The starting design was a 78-residue minibinder with three helices, set against a MarR family winged helix-turn-helix transcriptional regulator from Paenibacillus.

Target sequence: MSTDHKPDMPQINRALIEQIRENSARAVLFHQAIADEYGLNATDHKCLMFLSQGEGEGVTAGQLAELTGLTTGAVTSIIDRLEKAGFARREKDPNDRRKVIVRAIPEQVARIGERFRSIQDNTLKLLSRYSEQELQVILDFLQASNQMSMDEIERIHGKD

Starting binder sequence: MSRRRVRRLRRRARRLLWELFRGPIPEGQYNFYIMLFYMVEAAAESPGLSDEERERRLEFLIEIIERLLEEQAAAQAQ

Computed backbone of the complex, before any changes:
């Protein structure tokens, strides 16, 4: 009745390698799908981050161009997209009517963050299915794998 | 009083994120950095969180961002 038939080490190793590859590929697709859901590209998200700095007082298009290294025309197109999507708003300075301030809309920015928080919560649920001992093994493997990847990158760059 | 600390943590997180985005960003990390920005804003702005919970979330996110900045610095020092 008792069998010492453990999963074949070559078979479990193949399965782990396949899942590591698939996990990496799926993570990339997942993050891109969430970013694309709002109709914003990576540069749009970066600009929204800059618009959210400080106390949310906003910046001019010229200031945003300086911060990003983009032309004023490119920044204007980004602001148009953000405003159309409901994430930012143009306001005139009442003391200088030539000056237009662009502000992020805090509750709309926070809504995007709640999507990521929900994903984090689901990850914690997944982790809760494992014992502390099992989690420690997973952690040790991930840390060793990360270090191995950094060592290989250094070898490729010729740092060794 | 707790609200005041939430504001300070948020400003610190925003400052650290700004420094992170100014440095070199590995292609595979860009969307993760964007996620961190949005999570900071949600921690500060989402309704229904106590100030204690907001502080705890912001402190955790700051810890992650600080670690990433250390990795940036180490990679540049080579």

All structures and binding outcomes here were predicted from modeled complexes, not measured.

The binder's second helix lay across a largely nonpolar surface that included target Leu48, Met49, Val109 and Phe116. Its first helix ran beside the target loop from Gln53 to Glu55, and its third approached target Arg117. Each mutant was compared with the baseline, the best design up to that point.

The first mutant combined R14Y, F37M and R57Y. Binder Arg14 had hydrogen-bonded to target Ser52, Gln53 and Gly54, Phe37 had rested on the nonpolar surface, and Arg57 had lain against target Arg117. Per the model, these changes severely impaired recognition of the target. No reliable pose emerged, and the blame could not be divided among them.

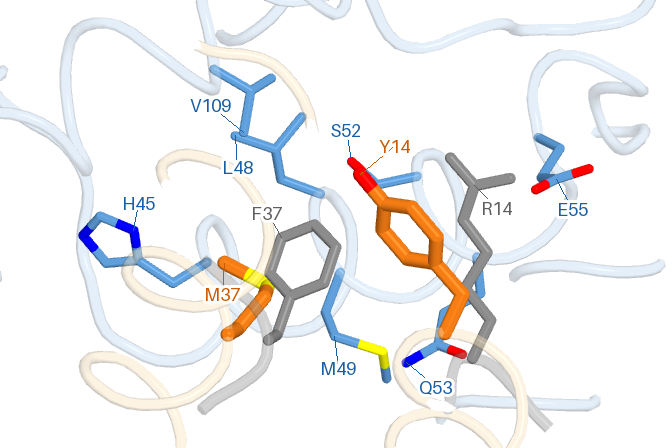
F37M and R14Y near target Leu48, Met49, Ser52 and Gln53, with old side chains gray, new ones orange and target residues blue. These views use one predicted model apiece and draw its polar contacts as dashes; the text counts only contacts that most of the models share.

F37I changed only the binder ring that sat against target Leu48, Met49, Ser52 and Val109. This variant behaved as a badly compromised binder in the prediction, with no dependable placement. Isoleucine is also hydrophobic, but shorter and branched near the backbone, so the site probably needed the reach or flat shape of phenylalanine.

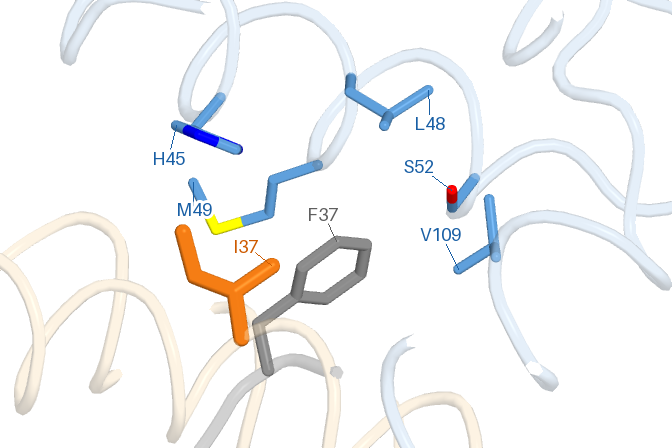
F37I beside target Leu48, Met49, Ser52 and Val109.

Next came Y38M, E45D and R57I. Binder Tyr38 had hydrogen-bonded to target His45 amid Leu48, Val109, Ile112 and Phe116, while binder Glu45 and Arg57 had touched target Pro106 and Arg117, respectively. This mutant was predicted to bind far more weakly than the baseline. Its pose was uncertain, though losing the well-embedded tyrosine was a plausible cause.

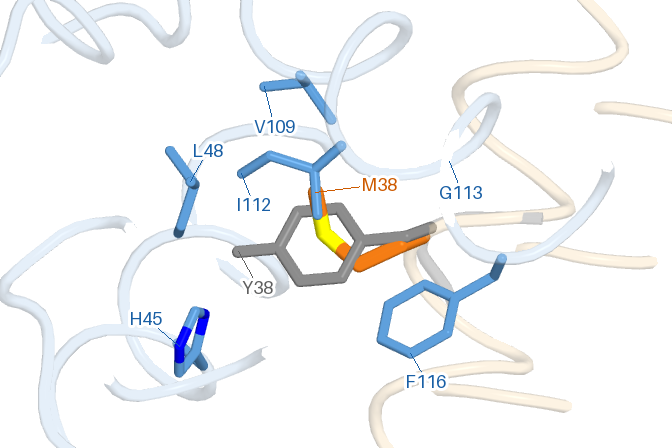
Y38M laid onto the baseline pose, among target His45, Leu48, Ile112 and Phe116.

I34R, F37E and S46D replaced the binder's Ile34, which met target His45, its Phe37 on the nonpolar surface, and its Ser46, which hydrogen-bonded to target Glu114. Here, computed binding got much worse. The model settled on no clear arrangement. Burying a charge means stripping away its water, which may have made the changes at 34 and 37 costly.

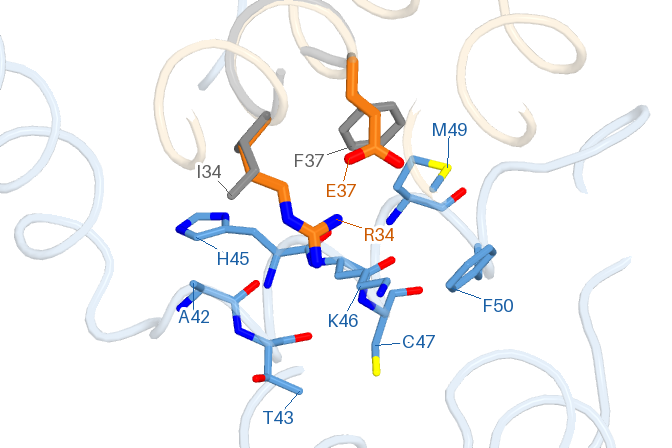
F37E and I34R laid onto the baseline pose, near target His45, Lys46 and Met49.

Y38Q, E41R and S46K altered the binder's tyrosine at target His45, its glutamate against target Val109 and its serine at target Glu114. The predicted grip on the target loosened sharply. There was no trustworthy pose to inspect, but removal of the Tyr38 ring was again a suspect.

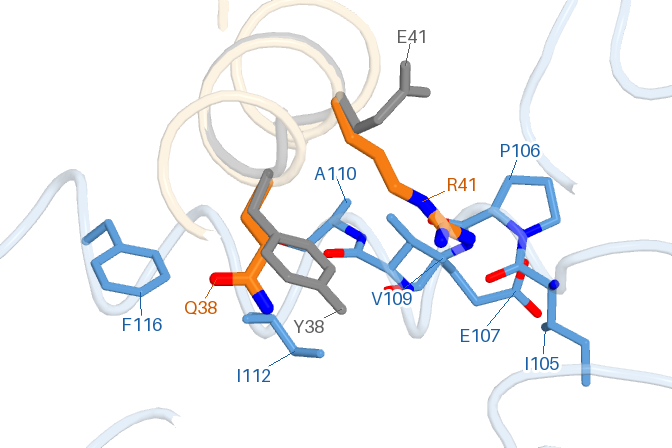
Y38Q and E41R laid onto the baseline pose, near target Pro106, Val109 and Phe116.

R14P, W18R and A42S came together. Binder Arg14 had held the target loop, Trp18 had covered target Phe50, Gln53 and Leu67, and binder Ala42 had faced target Ala110 and Gly113. With these swapped in, the design ended up a weaker binder in the model. Pro14 only grazed target Gln53, Arg18 kept that residue alone, and Ser42 kept target Gly113. Lost hydrogen bonds, lost aromatic packing and a proline within a helix could each have contributed.

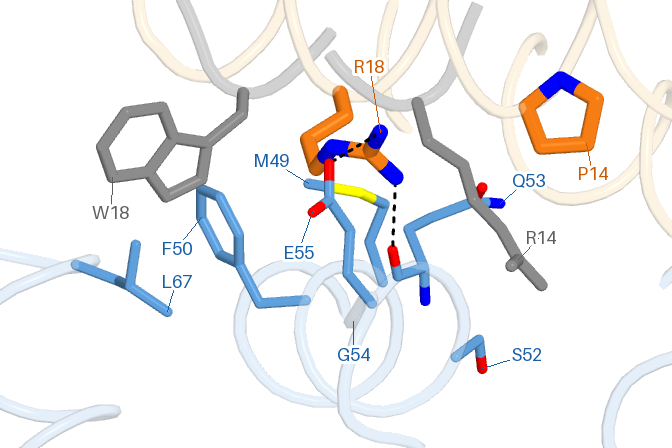
W18R and R14P near target Phe50, Gln53, Gly54 and Leu67.

W18F put a smaller ring where the binder's tryptophan had met target Phe50, Gln53 and Leu67. Per the model, it enhanced recognition, and it became the baseline. Phe18 retained those partners, and binder Arg14 gained packing against target Ser52. The smaller ring may have fitted more comfortably, although such similar contacts did not fully explain the gain.

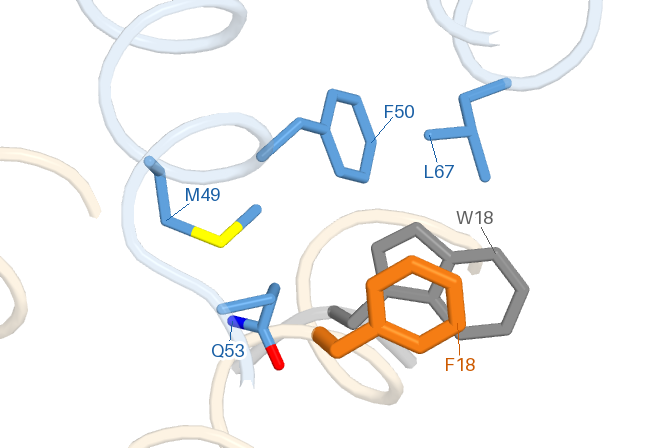
W18F beside target Phe50, Gln53 and Leu67.

A42N lengthened a binder residue that now touched only target Gly113. The variant behaved as roughly equivalent to the baseline in the prediction and was not kept. Asn42 hydrogen-bonded to target Arg117 and the backbone of target Ala110, and binder Arg10 paired with target Glu55. However, binder Ser46 let go of target Glu114, so gains and losses may have canceled.

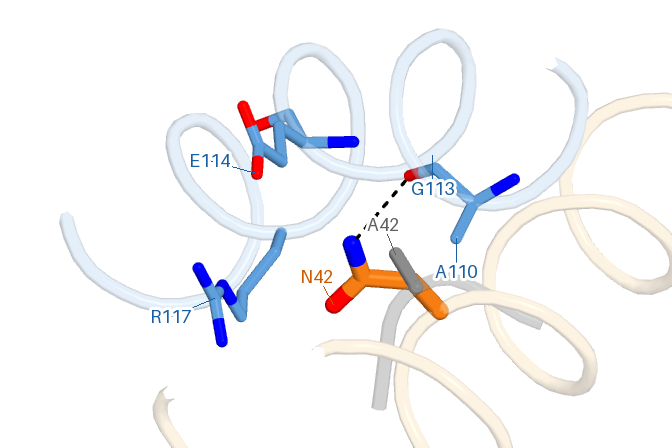
A42N among target Ala110, Gly113, Glu114 and Arg117.

R14I, R15F and E45V followed. Binder Arg14 had bonded to the target loop, Arg15 had skimmed target Gln53, and Glu45 had touched target Pro106 and Ala110. This mutant was computed to bind more weakly than the baseline. Ile14 met target Gln53 without hydrogen bonds, Phe15 found no steady partner, Val45 kept only target Ala110, and Phe18 lost target Leu67. Binder Arg10 took over the bonds to the target backbone, apparently without making up the loss.

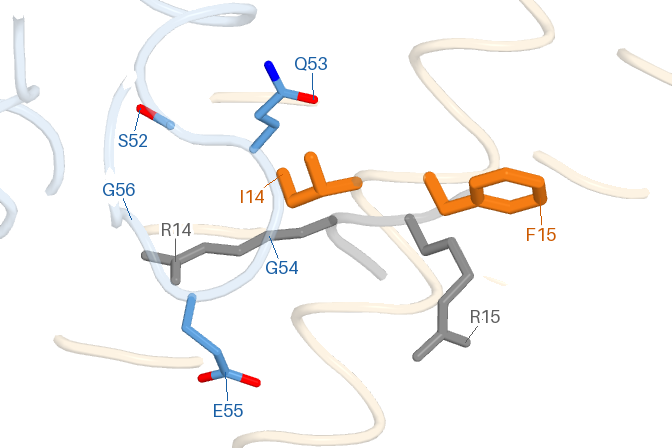
R14I and R15F beside target Ser52, Gln53, Gly54 and Glu55.

R22Y, A42N and G48D changed the binder's alanine at target Gly113 along with two residues that had no lasting target contact. For this combination, predicted binding got better, and all three changes joined W18F in the baseline. Tyr22 reached target Leu67, Asp48 formed a salt bridge with target Arg117, and Asn42 repeated its earlier hydrogen bonds. Binder Phe60 also met target Gln120, and binder Arg10 paired with target Glu55. Since A42N alone had been neutral, the gain probably required one or both of its companions.

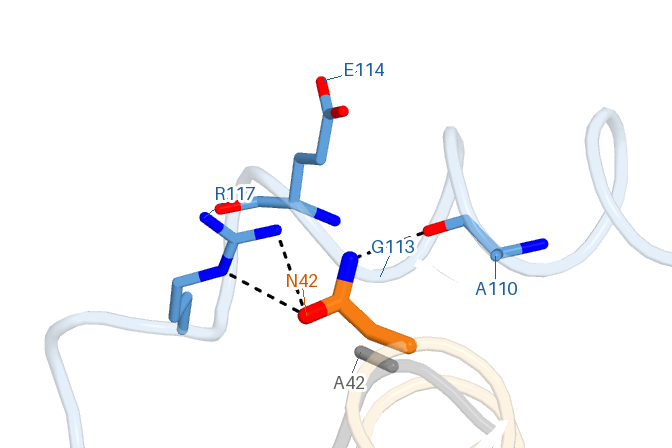
A42N in the triple mutant, with target Ala110, Gly113, Glu114 and Arg117.

I34Q, F37D and D48Q replaced the binder's isoleucine at target His45, its phenylalanine on the nonpolar surface and its new aspartate at target Arg117. The modeled grip loosened drastically, and no convincing pose remained. An acid at 37 seemed ill suited to nonpolar neighbors, though the charge needed for the salt bridge had gone too.

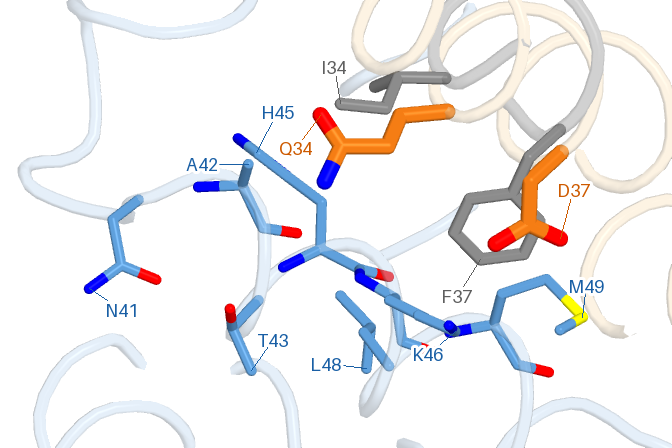
F37D and I34Q laid onto the baseline pose, near target His45, Leu48 and Met49.

Y30E removed a binder tyrosine that lay against target Ala42 and hydrogen-bonded to its backbone. With glutamate swapped in, predicted binding ended up about level with the baseline, which stayed in place. Glu30 kept the packing without the hydrogen bond, suggesting that neither the bond nor the ring was essential.

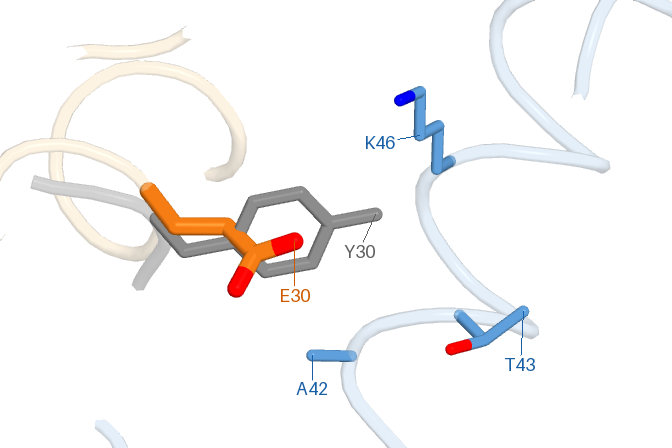
Y30E beside target Ala42, Thr43 and Lys46.

G28A, Y30E and E45N repeated that change at target Ala42, adding changes to binder Gly28, which had no steady partner, and Glu45, which touched target Pro106. Per the model, recognition stayed essentially intact, and the baseline was retained. Ala28 remained unengaged, Glu30 still met target Ala42, and Asn45 merely brushed target Pro106 and Ala110. These positions appeared fairly tolerant.

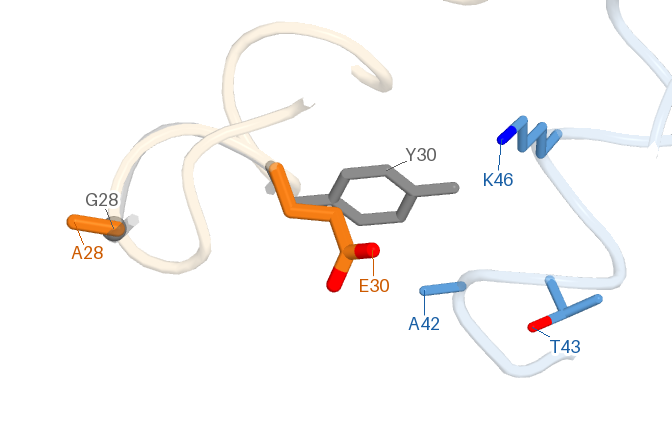
Y30E and G28A with target Ala42, Thr43 and Lys46.

R14E, Y30H and E45D altered the binder's contacts with the target's loop, Ala42 and Pro106, respectively. The variant behaved as a severely compromised binder in the model. Glu14 kept bonds to target Gln53 and Gly54 but lost Ser52, His30 and Asp45 made only glancing contacts, and binder Arg10 lost its salt bridge to target Glu55. Because 30 and 45 had tolerated other changes, charge reversal near Glu55 was the likeliest cause.

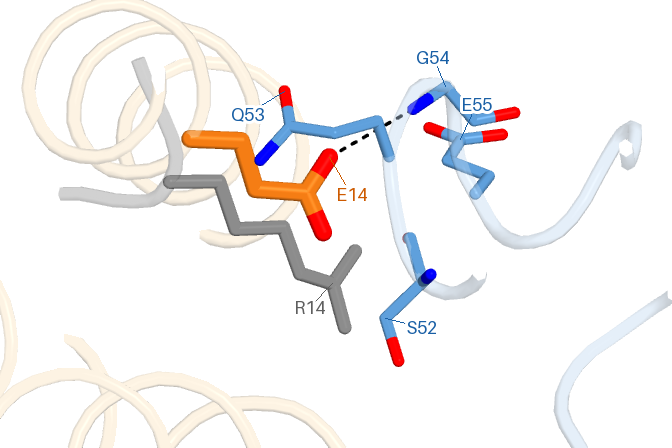
R14E beside target Ser52, Gln53, Gly54 and Glu55.

In the mutant R14L, D48Q and R57G, binder Arg14 had held the target loop, Asp48 had paired with target Arg117, and Arg57 had by now formed a salt bridge with target Asp121. This binder was expected to bind far more weakly than the baseline. Leu14 and Gly57 made no stable contacts, and Gln48 scarcely reached target Arg117. Losing polar links at both ends of the interface probably added up.

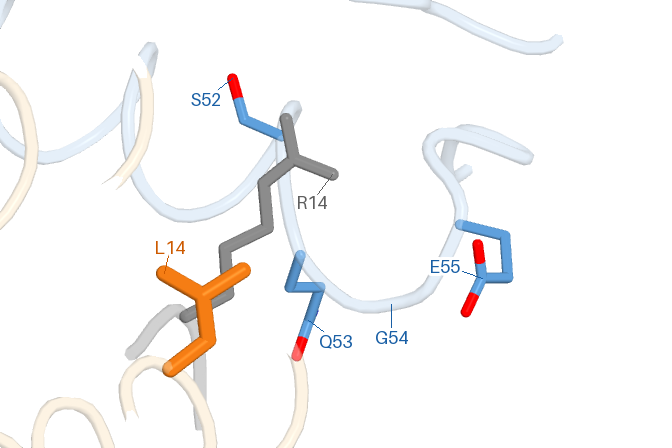
R14L with target Ser52, Gln53, Gly54 and Glu55.

F18N, Y38W and R57M changed the binder's ring at target Phe50 and Leu67, its tyrosine at target His45 and its arginine at target Asp121. With this set, computed binding got much worse, and the placement was unreliable. Tryptophan may have been too bulky at 38, but the other changes could also account for the loss.

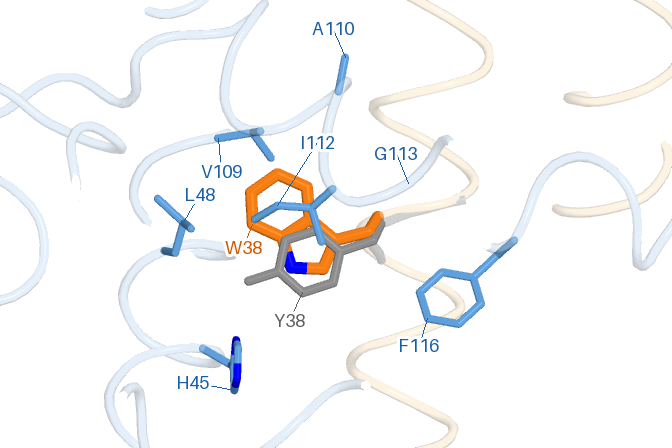
Y38W laid onto the baseline pose, among target His45, Leu48, Ile112 and Phe116.

F60Y added a hydroxyl to the binder ring resting against target Gln120. The predicted grip loosened greatly. The binder shifted its pose, and Tyr60 had no consistent target contact. The hydroxyl may have disturbed how the third helix sat, since the lost contact alone hardly explained so large an effect.

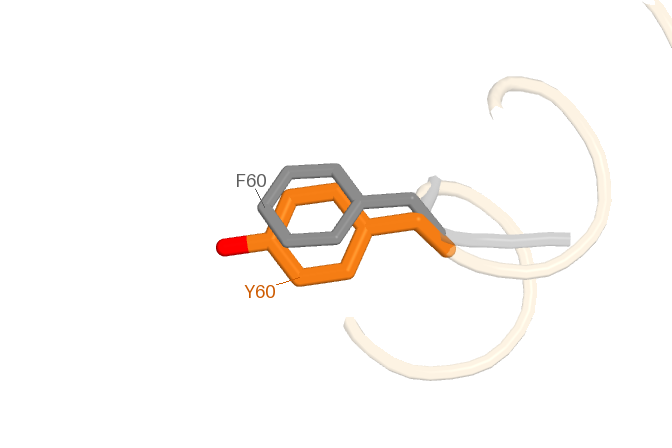
F60Y, with the old binder laid onto the new pose and no target residue close enough to draw.

F18R, N31F and I34Q came next. Binder Phe18 had covered target Phe50, Gln53 and Leu67, while Asn31 and Ile34 had touched target His31 and His45, respectively. With these swapped in, the design ended up a weaker predicted binder. Phe31 spread over target Phe30, His31, Ile34 and Phe116, and Gln34 still met target His45. Arg18, however, engaged only target Gln53, and binder Arg10 and Arg14 lost polar links around the loop. Losses along the first helix seemingly outweighed any benefit of the new packing.

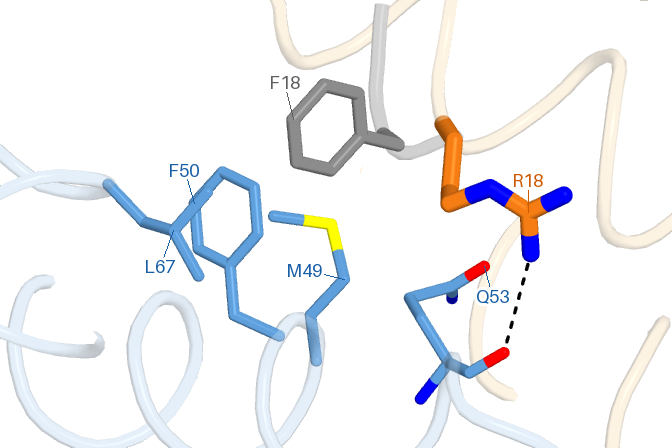
F18R near target Phe50, Gln53 and Leu67.

Y22F removed the hydroxyl from the binder tyrosine lying against target Leu67. Per the model, this impaired recognition. Phe22 settled against target Phe50 instead, so the hydroxyl may have helped position the ring, although it had shown no hydrogen bond to the target.

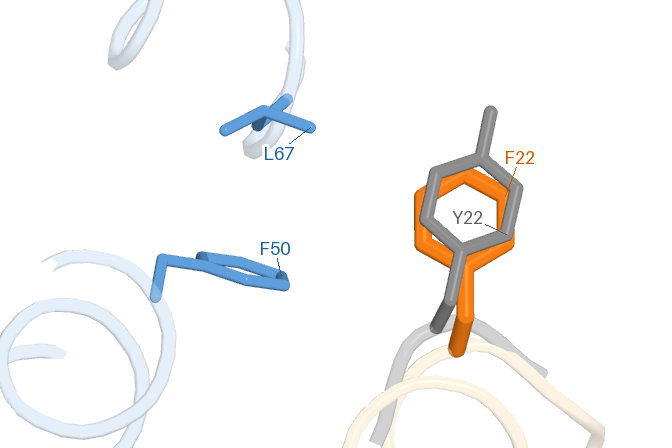
Y22F with target Phe50 and Leu67.

The best design overall carried W18F, R22Y, A42N and G48D. It was predicted to bind far better than the start, with a confidently modeled interface.

Final binder sequence: MSRRRVRRLRRRARRLLFELFYGPIPEGQYNFYIMLFYMVENAAESPDLSDEERERRLEFLIEIIERLLEEQAAAQAQ

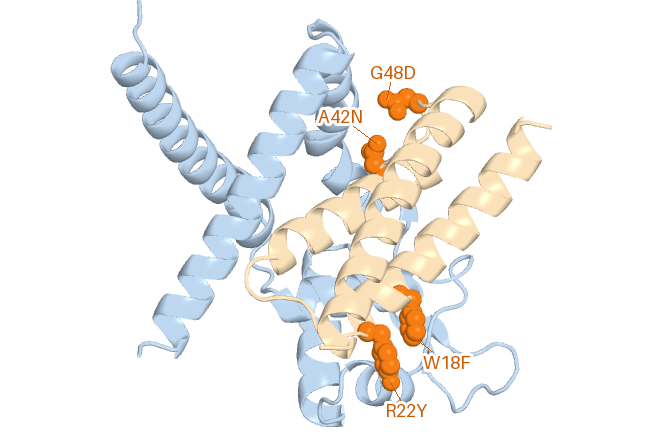
The final complex, with the target pale blue, the binder pale orange and the side chains changed by W18F, R22Y, A42N and G48D as orange spheres.

The predictions favored an aromatic center, with binder Phe37 against target Leu48, Met49 and Val109, and binder Tyr38 reaching target His45 and Phe116. The case for Phe37 was the more direct, since Tyr38 was never changed alone. Around this center, single changes favored phenylalanine over tryptophan at binder position 18, tyrosine over phenylalanine at 22, and phenylalanine over tyrosine at 60.

At the edges, the predictions favored complementary polar groups: binder Arg14 at the target loop bearing Glu55, binder Asn42 and Asp48 around target Arg117, and binder Arg57 near target Asp121. Support for these came from combined changes, while binder positions 28, 30 and 45 allowed some variation. The changes to avoid, by these predictions, were smaller or charged residues at 37, replacement of Tyr38 or Arg14, loss of the ring at 18, and an added hydroxyl at 60.